The starting design is a 78-residue minibinder that sets its first and third helices, along with a loop, against a probable glycine cleavage system H protein from Thermoproteota. All structures and binding effects here come from computation, not experiment.

Target: MANVRGFNIPEDLHYDVKNHVWAKVLEDGTVKIGLDDVGQTLAKKILFVRIRKPGTKVPKGKALAVLESAKWTGPVPSPLSGEIVAVNEEIKKKPKLINEDPYGDGWIIILKPEKLKEDLKTLVTGEEALKAQEKDILERGIKKE

Starting design: DEELREERERYERGERVHKILREGKVFDENDELNNKKALKQMRKIKSKKDLEFFFEVVEIEMDEETKREAEKILREAR

This is the structural model for those sequences.
């Protein structure tokens, strides 16, 4: 797992870097989605998460979930258009899993993509993702503490 | 820079909407949505972008009748 300026950025995920959302294409063609390590740091301690229900169609850019910390409410914009087919019931009970394990138990939803190939072109992966994340971190002055 | 300005605006919107949600008691002490209080706050929000984000937050848990009224408020704000 690559480390960029103190943040963990797995190279095998697709990223919406501006919104700090990761996407993992699964073997069955569905896509697992969560908040990346930069995003969970910016959100601070997450107290509540509100997740759209399975069966909901979400266009790219629309919030698939909403996070609440002590003084802030923020969206998790979907990186892809599609239909939510599964939600992580455990983060509803323990929202800080998003902070503690953003790439594992902190996953948010699984999506059945509508336009997978087209939408993936708007995301970055591999070395390009590492470079884009580093640029974003430096430009925004983001620190992990 | 335009990207930094946009990020700052999105963050500040999150703070404003959070304050409206809490001060308006839109979610109760059990974290359950009060549909009538949500609509009351929507009618007061002046910024179109703040209103859109507020709705995006509350619609997740709104009942269908309230959602139809909320959508009407959004259309009239355009």
């Amino acid at each position: 797992m690559a480390n960029v300026r103190g943040f963990n950025i797995p190279e095998d995920l697709h990223y919406d870097v501006k919104n700090h959302v990761w996407a993992k294409v699964l073997e069955d063609g569905t896509v697992k989605i969560g908040l990346d390590d930069v995003g969970q740091t910016l959100a601070k301690k997450i107290l509540f998460v509100r997740i759209r229900k399975p069966g909901t169609k979400v266009p790219k850019g629309k919030a698939l979930a909403v996070l609440e910390s002590a003084k802030w409410t923020g969206p998790v914009p979907s990186p892809l258009s599609g239909e939510i087919v599964a939600v992580n019931e455990e983060i509803k009970k323990k929202p800080k899993l998003i902070n503690e394990d953003p790439y594992g138990d902190g996953w948010i939803i699984i999506l059945k993509p509508e336009k997978l190939k087209e939408d993936l072109k708007t995301l970055v992966t591999g070395e390009e993702a590492l470079k884009a994340q580093e640029k974003d971190i430096l430009e925004r002055g983001i620190k992990k503490e | 820079d335009e990207e930094l300005r946009e990020e700052r605006e999105r963050y500040e919107r999150g703070e404003r909407v959070h304050k409206i949600l809490r001060e308006g008691k839109v979610f109760d002490e059990n974290d359950e949505l009060n549909n009538k209080k949500a609509l009351k706050q929507m009618r007061k929000i002046k910024s179109k972008k703040d209103l859109e984000f507020f709705f995006e937050v509350v619609e997740i848990e709104m009942d269908e009748e309230t959602k139809r009224e909320a959508e009407k408020i959004l259309r009239e704000a355009r």

Binder helix 1 runs from the target's helical R140 to its A70–T73 segment, where G14 and H18 hydrogen-bond to the target backbone. Helix 3 rests on the target's V66 and T73–P75 and, with the loop, surrounds target R50. Mutations always refer to the binder, and each variant is compared with the working design, the best so far.

Problem: E7 forms a salt bridge with the target's R140, and Y11 packs against its W72. What do E7D and Y11F do?

Solution: Predicted binding is essentially unchanged, so the starting design stays. D7 keeps the bridge but lies near the target's acidic D136, while F11 still meets W72. The tyrosine hydroxyl appears dispensable.

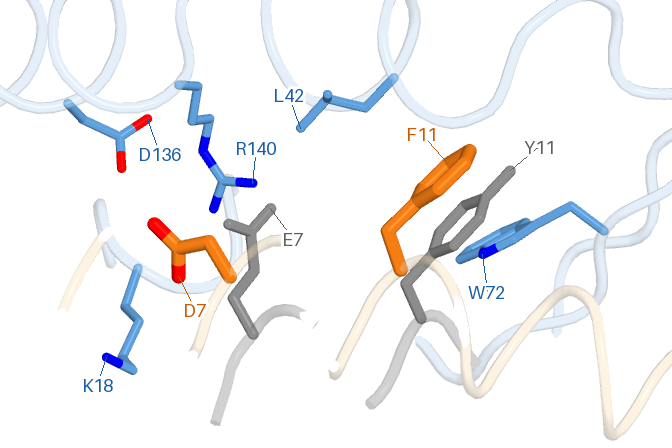
E7D and Y11F near target W72, D136 and R140, with old side chains gray, new ones orange and target residues blue. Here and below, any dashes link polar atoms that lie close in one sampled model; the description keeps to bonds found in a majority of the models.

Problem: H18 packs and hydrogen-bonds along target A70–T73, and F27 leans on target R50. How do H18N and F27Y compare?

Solution: The modelled interaction holds steady, and neither is kept. N18 hydrogen-bonds to T73 and the backbone of target S69 and W72, suggesting that an amide can stand in for histidine. Y27 still leans on R50.

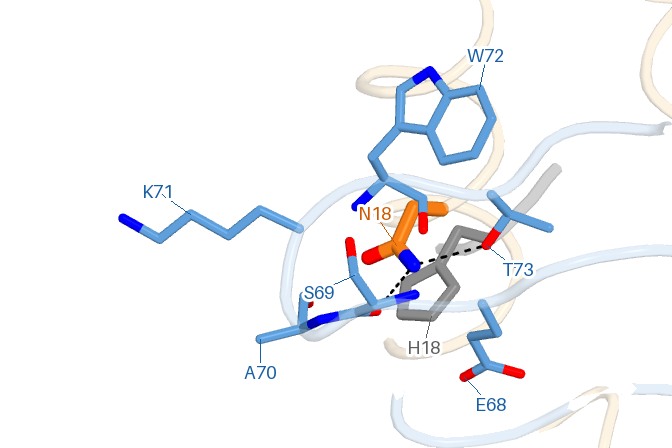
H18N beside target S69–T73.

Problem: Y11 and H18 both touch target W72. What happens with Y11R and H18K?

Solution: The pair is expected to reduce affinity sharply and is dropped. R11 leaves W72 for the backbone of target L42. K18 gains a salt bridge to target E68 but loses the hydrogen bond to T73, which may be a poor trade.

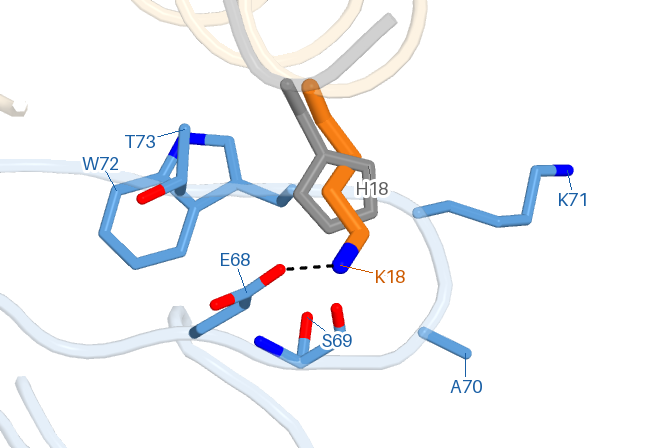
H18K beside target E68–T73.

Problem: E15 grazes target K71 and W72, while I60 packs against target R50, R52 and V66. What about E15N with I60T?

Solution: Predicted binding falls steeply, and the variant, which cannot be placed reliably, is discarded. Threonine may be too polar for a spot lined by valine and the hydrocarbon stems of arginines, though E15N could contribute.

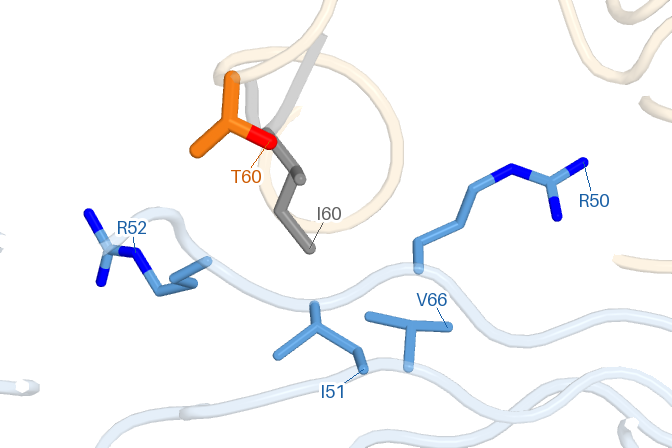
I60T with target R50, R52 and V66.

Problem: L4 rests on target R140, and E56 touches target A63 and hydrogen-bonds to its backbone. Where do L4K and E56Y lead?

Solution: The modelled interaction gets much weaker, so both are left behind. No dependable pose emerges. Lysine might repel R140, or tyrosine might crowd A63, but these are guesses.

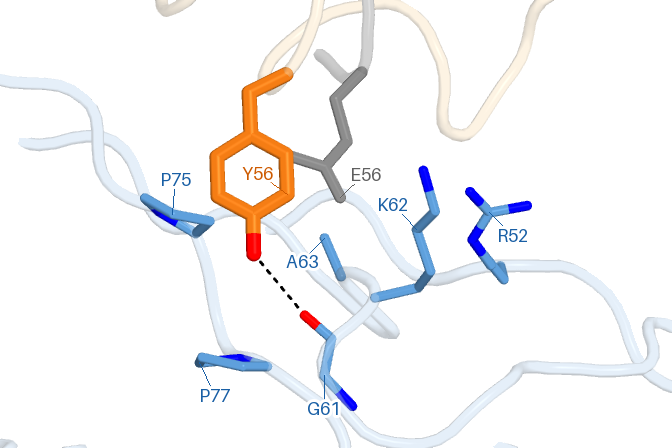
E56Y near target K62, A63 and P75.

Problem: F53 covers target T73–P75, and I60 sits on target R50, R52 and V66. What is the effect of F53L and I60V?

Solution: Together they are predicted to diminish binding greatly and are rejected. L53 reaches only P75, and V60 loses V66. The smaller side chains probably cover too little of the surface.

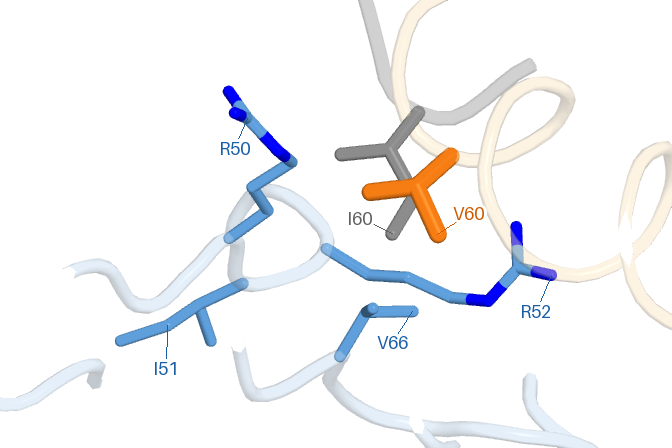
I60V with target R50, R52 and V66.

Problem: L4 contacts target R140, and V57 nestles against target V66 and T73. How do L4D and V57T fare?

Solution: Expected affinity drops substantially, and the working design stands. The binding pose is uncertain. Threonine matches valine in shape, but burying its hydroxyl against V66 could be costly; L4D's share is unknown.

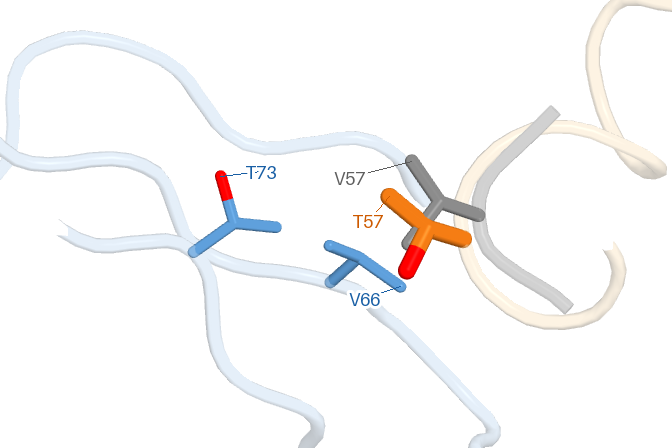
V57T, overlaid on the working design's pose, with target V66 and T73.

Problem: Y11 packs on target W72. D31 touches target F48 and forms a salt bridge with R50, close to the target's acidic E68. What follows from Y11R and D31N?

Solution: The pair is expected to enhance affinity and enters the working design. R11 hydrogen-bonds to the backbone of target L42. N31 keeps F48 and hydrogen-bonds to R50, plausibly escaping repulsion from E68. Neither earns the credit alone, but Y11R's presence here points to H18K as the earlier liability.

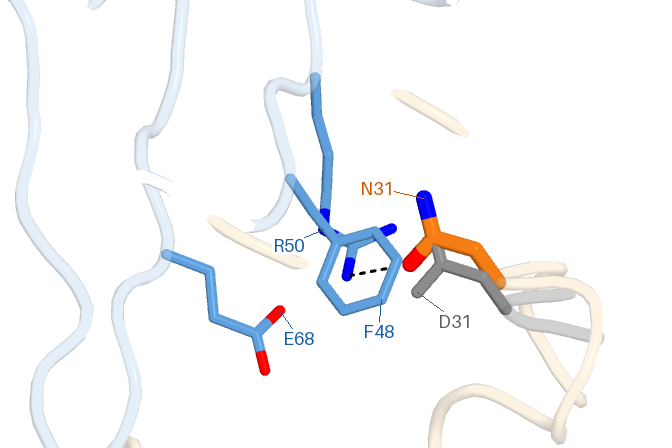
D31N among target F48, R50 and E68.

Problem: F27 packs on target R50, and N31 hydrogen-bonds to it. What changes with F27E and N31K?

Solution: The modelled interaction gets weaker, and both are set aside. E27 pairs with R50 but sits near the like-charged target E68, while K31 pairs with E68. Binder H18 also loses hydrogen bonds to the target backbone. New salt bridges may not repay their cost where opposite charges lie so close together.

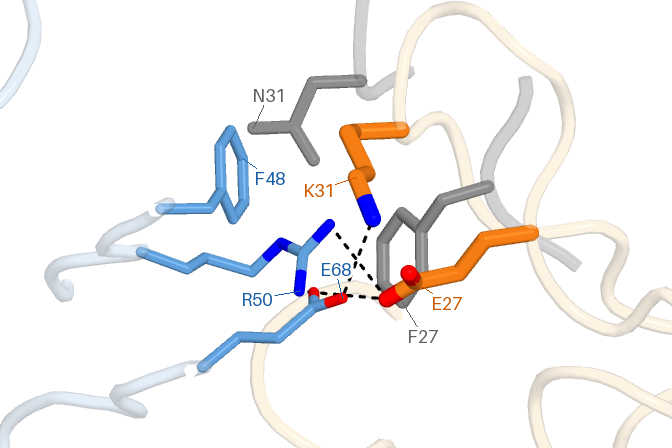
F27E and N31K with target F48, R50 and E68.

Problem: E7 pairs with target R140, F27 packs on target R50, and E61 forms a salt bridge with R50. What comes of E7R, F27I and E61Q?

Solution: This combination is predicted to boost binding and becomes the working design. R7 bridges to target D136 and E139, which may outweigh its closeness to R140. Q61 packs on R50 and hydrogen-bonds to it, while I27 has no lasting target contact. The individual contributions cannot be separated.

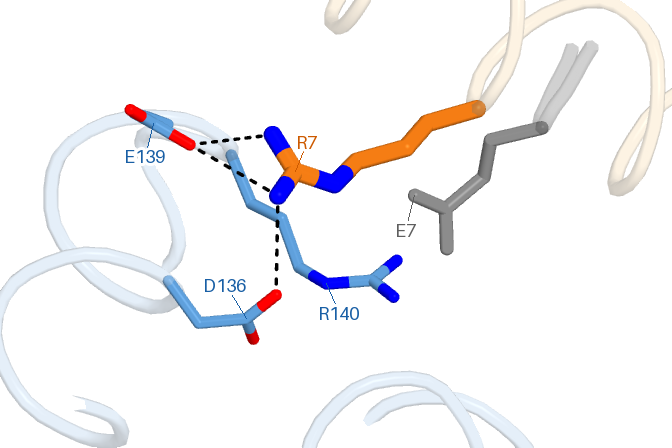
E7R with target D136, E139 and R140.

Problem: E15 now packs on target W72, H18 lies against target E68 and A70–T73, and I60 contacts target I51 and R52. What do E15Y, H18Y and I60D bring?

Solution: A large loss of affinity is predicted, with no trustworthy pose, and none is adopted. Aspartate may suit the packing role at 60 poorly, and the tyrosines could crowd the area around W72.

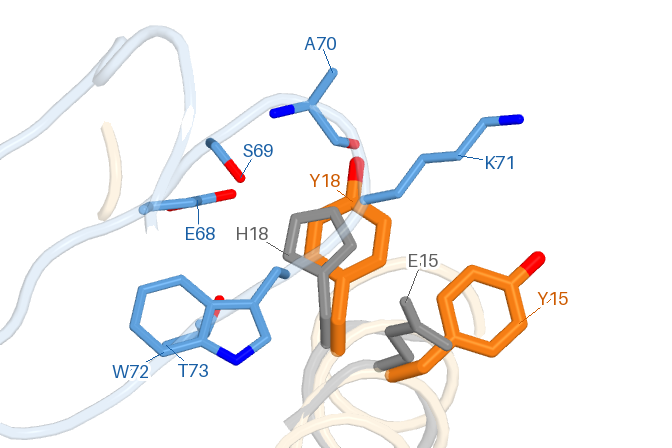
E15Y and H18Y, overlaid on the working design's pose, beside target E68–T73.

Problem: R10 only brushes target P75, and G14 makes a backbone-to-backbone hydrogen bond with target T73. How does the design respond to R10N and G14T?

Solution: Modelled binding is far weaker, so the variant is dropped. N10 makes no steady contact, and T14 packs on target W72 but loses the T73 bond. Glycine, lacking a side chain, probably lets the backbones approach more closely than threonine can.

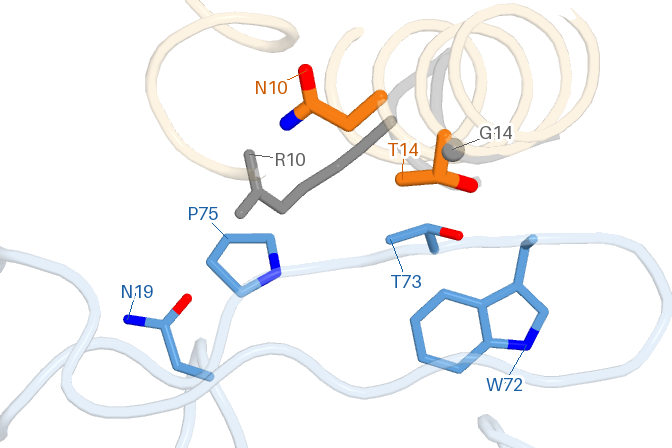
R10N and G14T near target W72, T73 and P75.

Problem: E3 now lies near the like-charged target E139, which L4 scarcely touches. What about E3H and L4F?

Solution: Expected affinity stays about level, and the working design remains. H3 removes the like-charge pairing, and F4 packs on target E139 and R140. Extra contact at this edge seems to count for little.

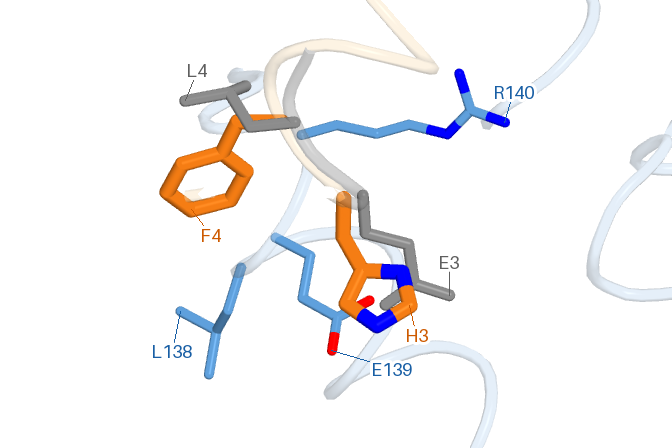
E3H and L4F beside target E139 and R140.

Problem: F53 rests on target G74 and P75, while E56 skims target A63, V66 and P75. What results from F53M and E56V?

Solution: They are predicted to diminish binding and are not retained. V56 picks up P75, but M53 has no stable hold on the target. As with F53L, losing the flat ring is a plausible cause, though neither mutation is tested alone.

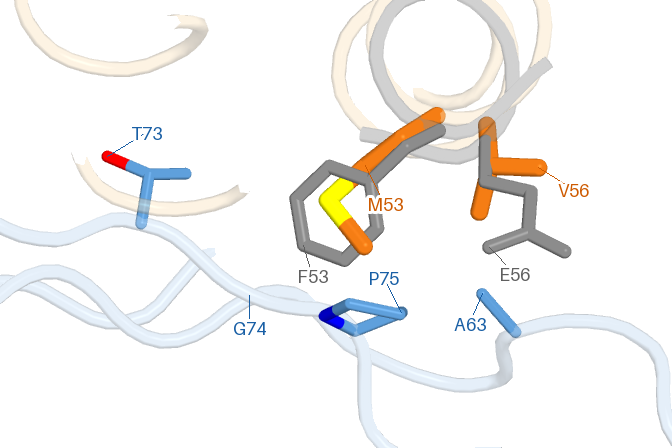
F53M and E56V near target A63, G74 and P75.

Problem: E15 touches target W72, I60 packs on target I51 and R52, and Q61 hydrogen-bonds to target R50. How do E15K, I60V and Q61M perform?

Solution: Predicted binding barely moves, and the working design is kept. K15 makes only glancing contact, V60 packs on target R52, A63 and V66, and M61 stays on R50. Valine can apparently serve at 60, which shifts suspicion for the earlier loss toward F53L, although the surrounding design differs.

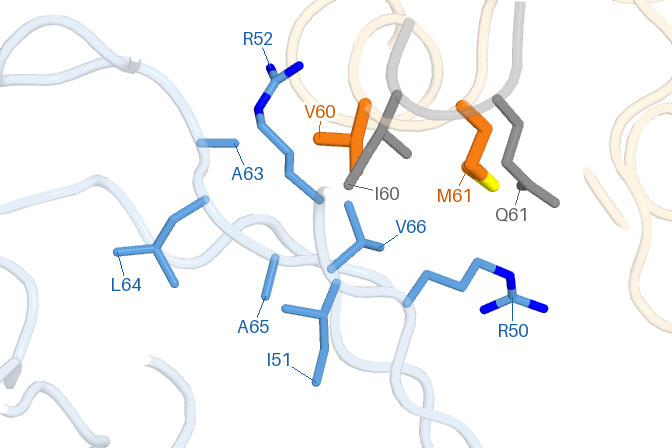
I60V and Q61M with target R50–R52, A63 and V66.

Problem: L33 has no regular contact with the target, and F53 sits on target G74 and P75. What happens with L33F and F53Y?

Solution: The modelled interaction gets stronger, and both are carried forward. Y53 preserves the ring packing and adds a hydrogen bond to the backbone of target T73. That is the likelier explanation, since F33 still makes no steady contact, but an indirect effect of L33F remains possible.

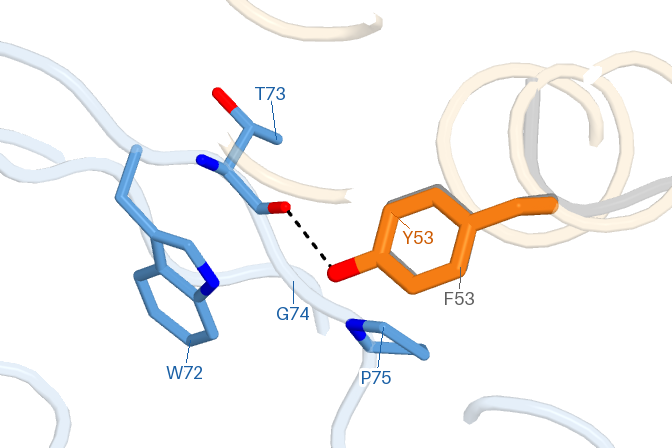
F53Y against target W72–P75.

This last variant is the best overall, combining E7R, Y11R, F27I, D31N, L33F, F53Y and E61Q. It is predicted to bind far better than the starting design, with a confidently modelled interface.

Final design: DEELRERRERRERGERVHKILREGKVIDENNEFNNKKALKQMRKIKSKKDLEYFFEVVEIQMDEETKREAEKILREAR

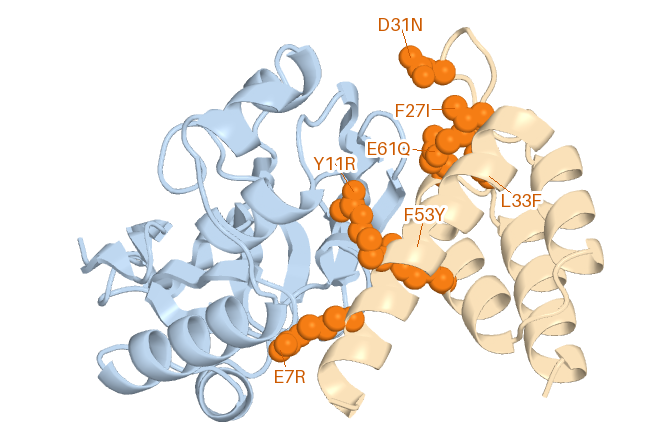
The final complex, with the target pale blue, the binder pale orange and mutated side chains as orange spheres.

The predictions favor a close fit to the target's A70–P75 stretch. On the binder, that means glycine at 14 for backbone pairing, histidine or asparagine at 18 to hydrogen-bond with target T73, and an aromatic ring at 53, preferably tyrosine. Nonpolar side chains are favored at 57 and 60, near target V66 and R52: valine at the former, and isoleucine or perhaps valine at the latter.

Around the target's R50 and E68, the better-scoring designs carry neutral residues at binder positions 31 and 61. They also place arginine at 7, facing target D136 and E139, and at 11, reaching the backbone of target L42.

The predictions disfavor a side chain at 14, lysine or tyrosine at 18, loss of the ring at 53, polar residues at 57 or 60, and added charges at 27 and 31. Because the mutations come in groups, each of these preferences is an inference.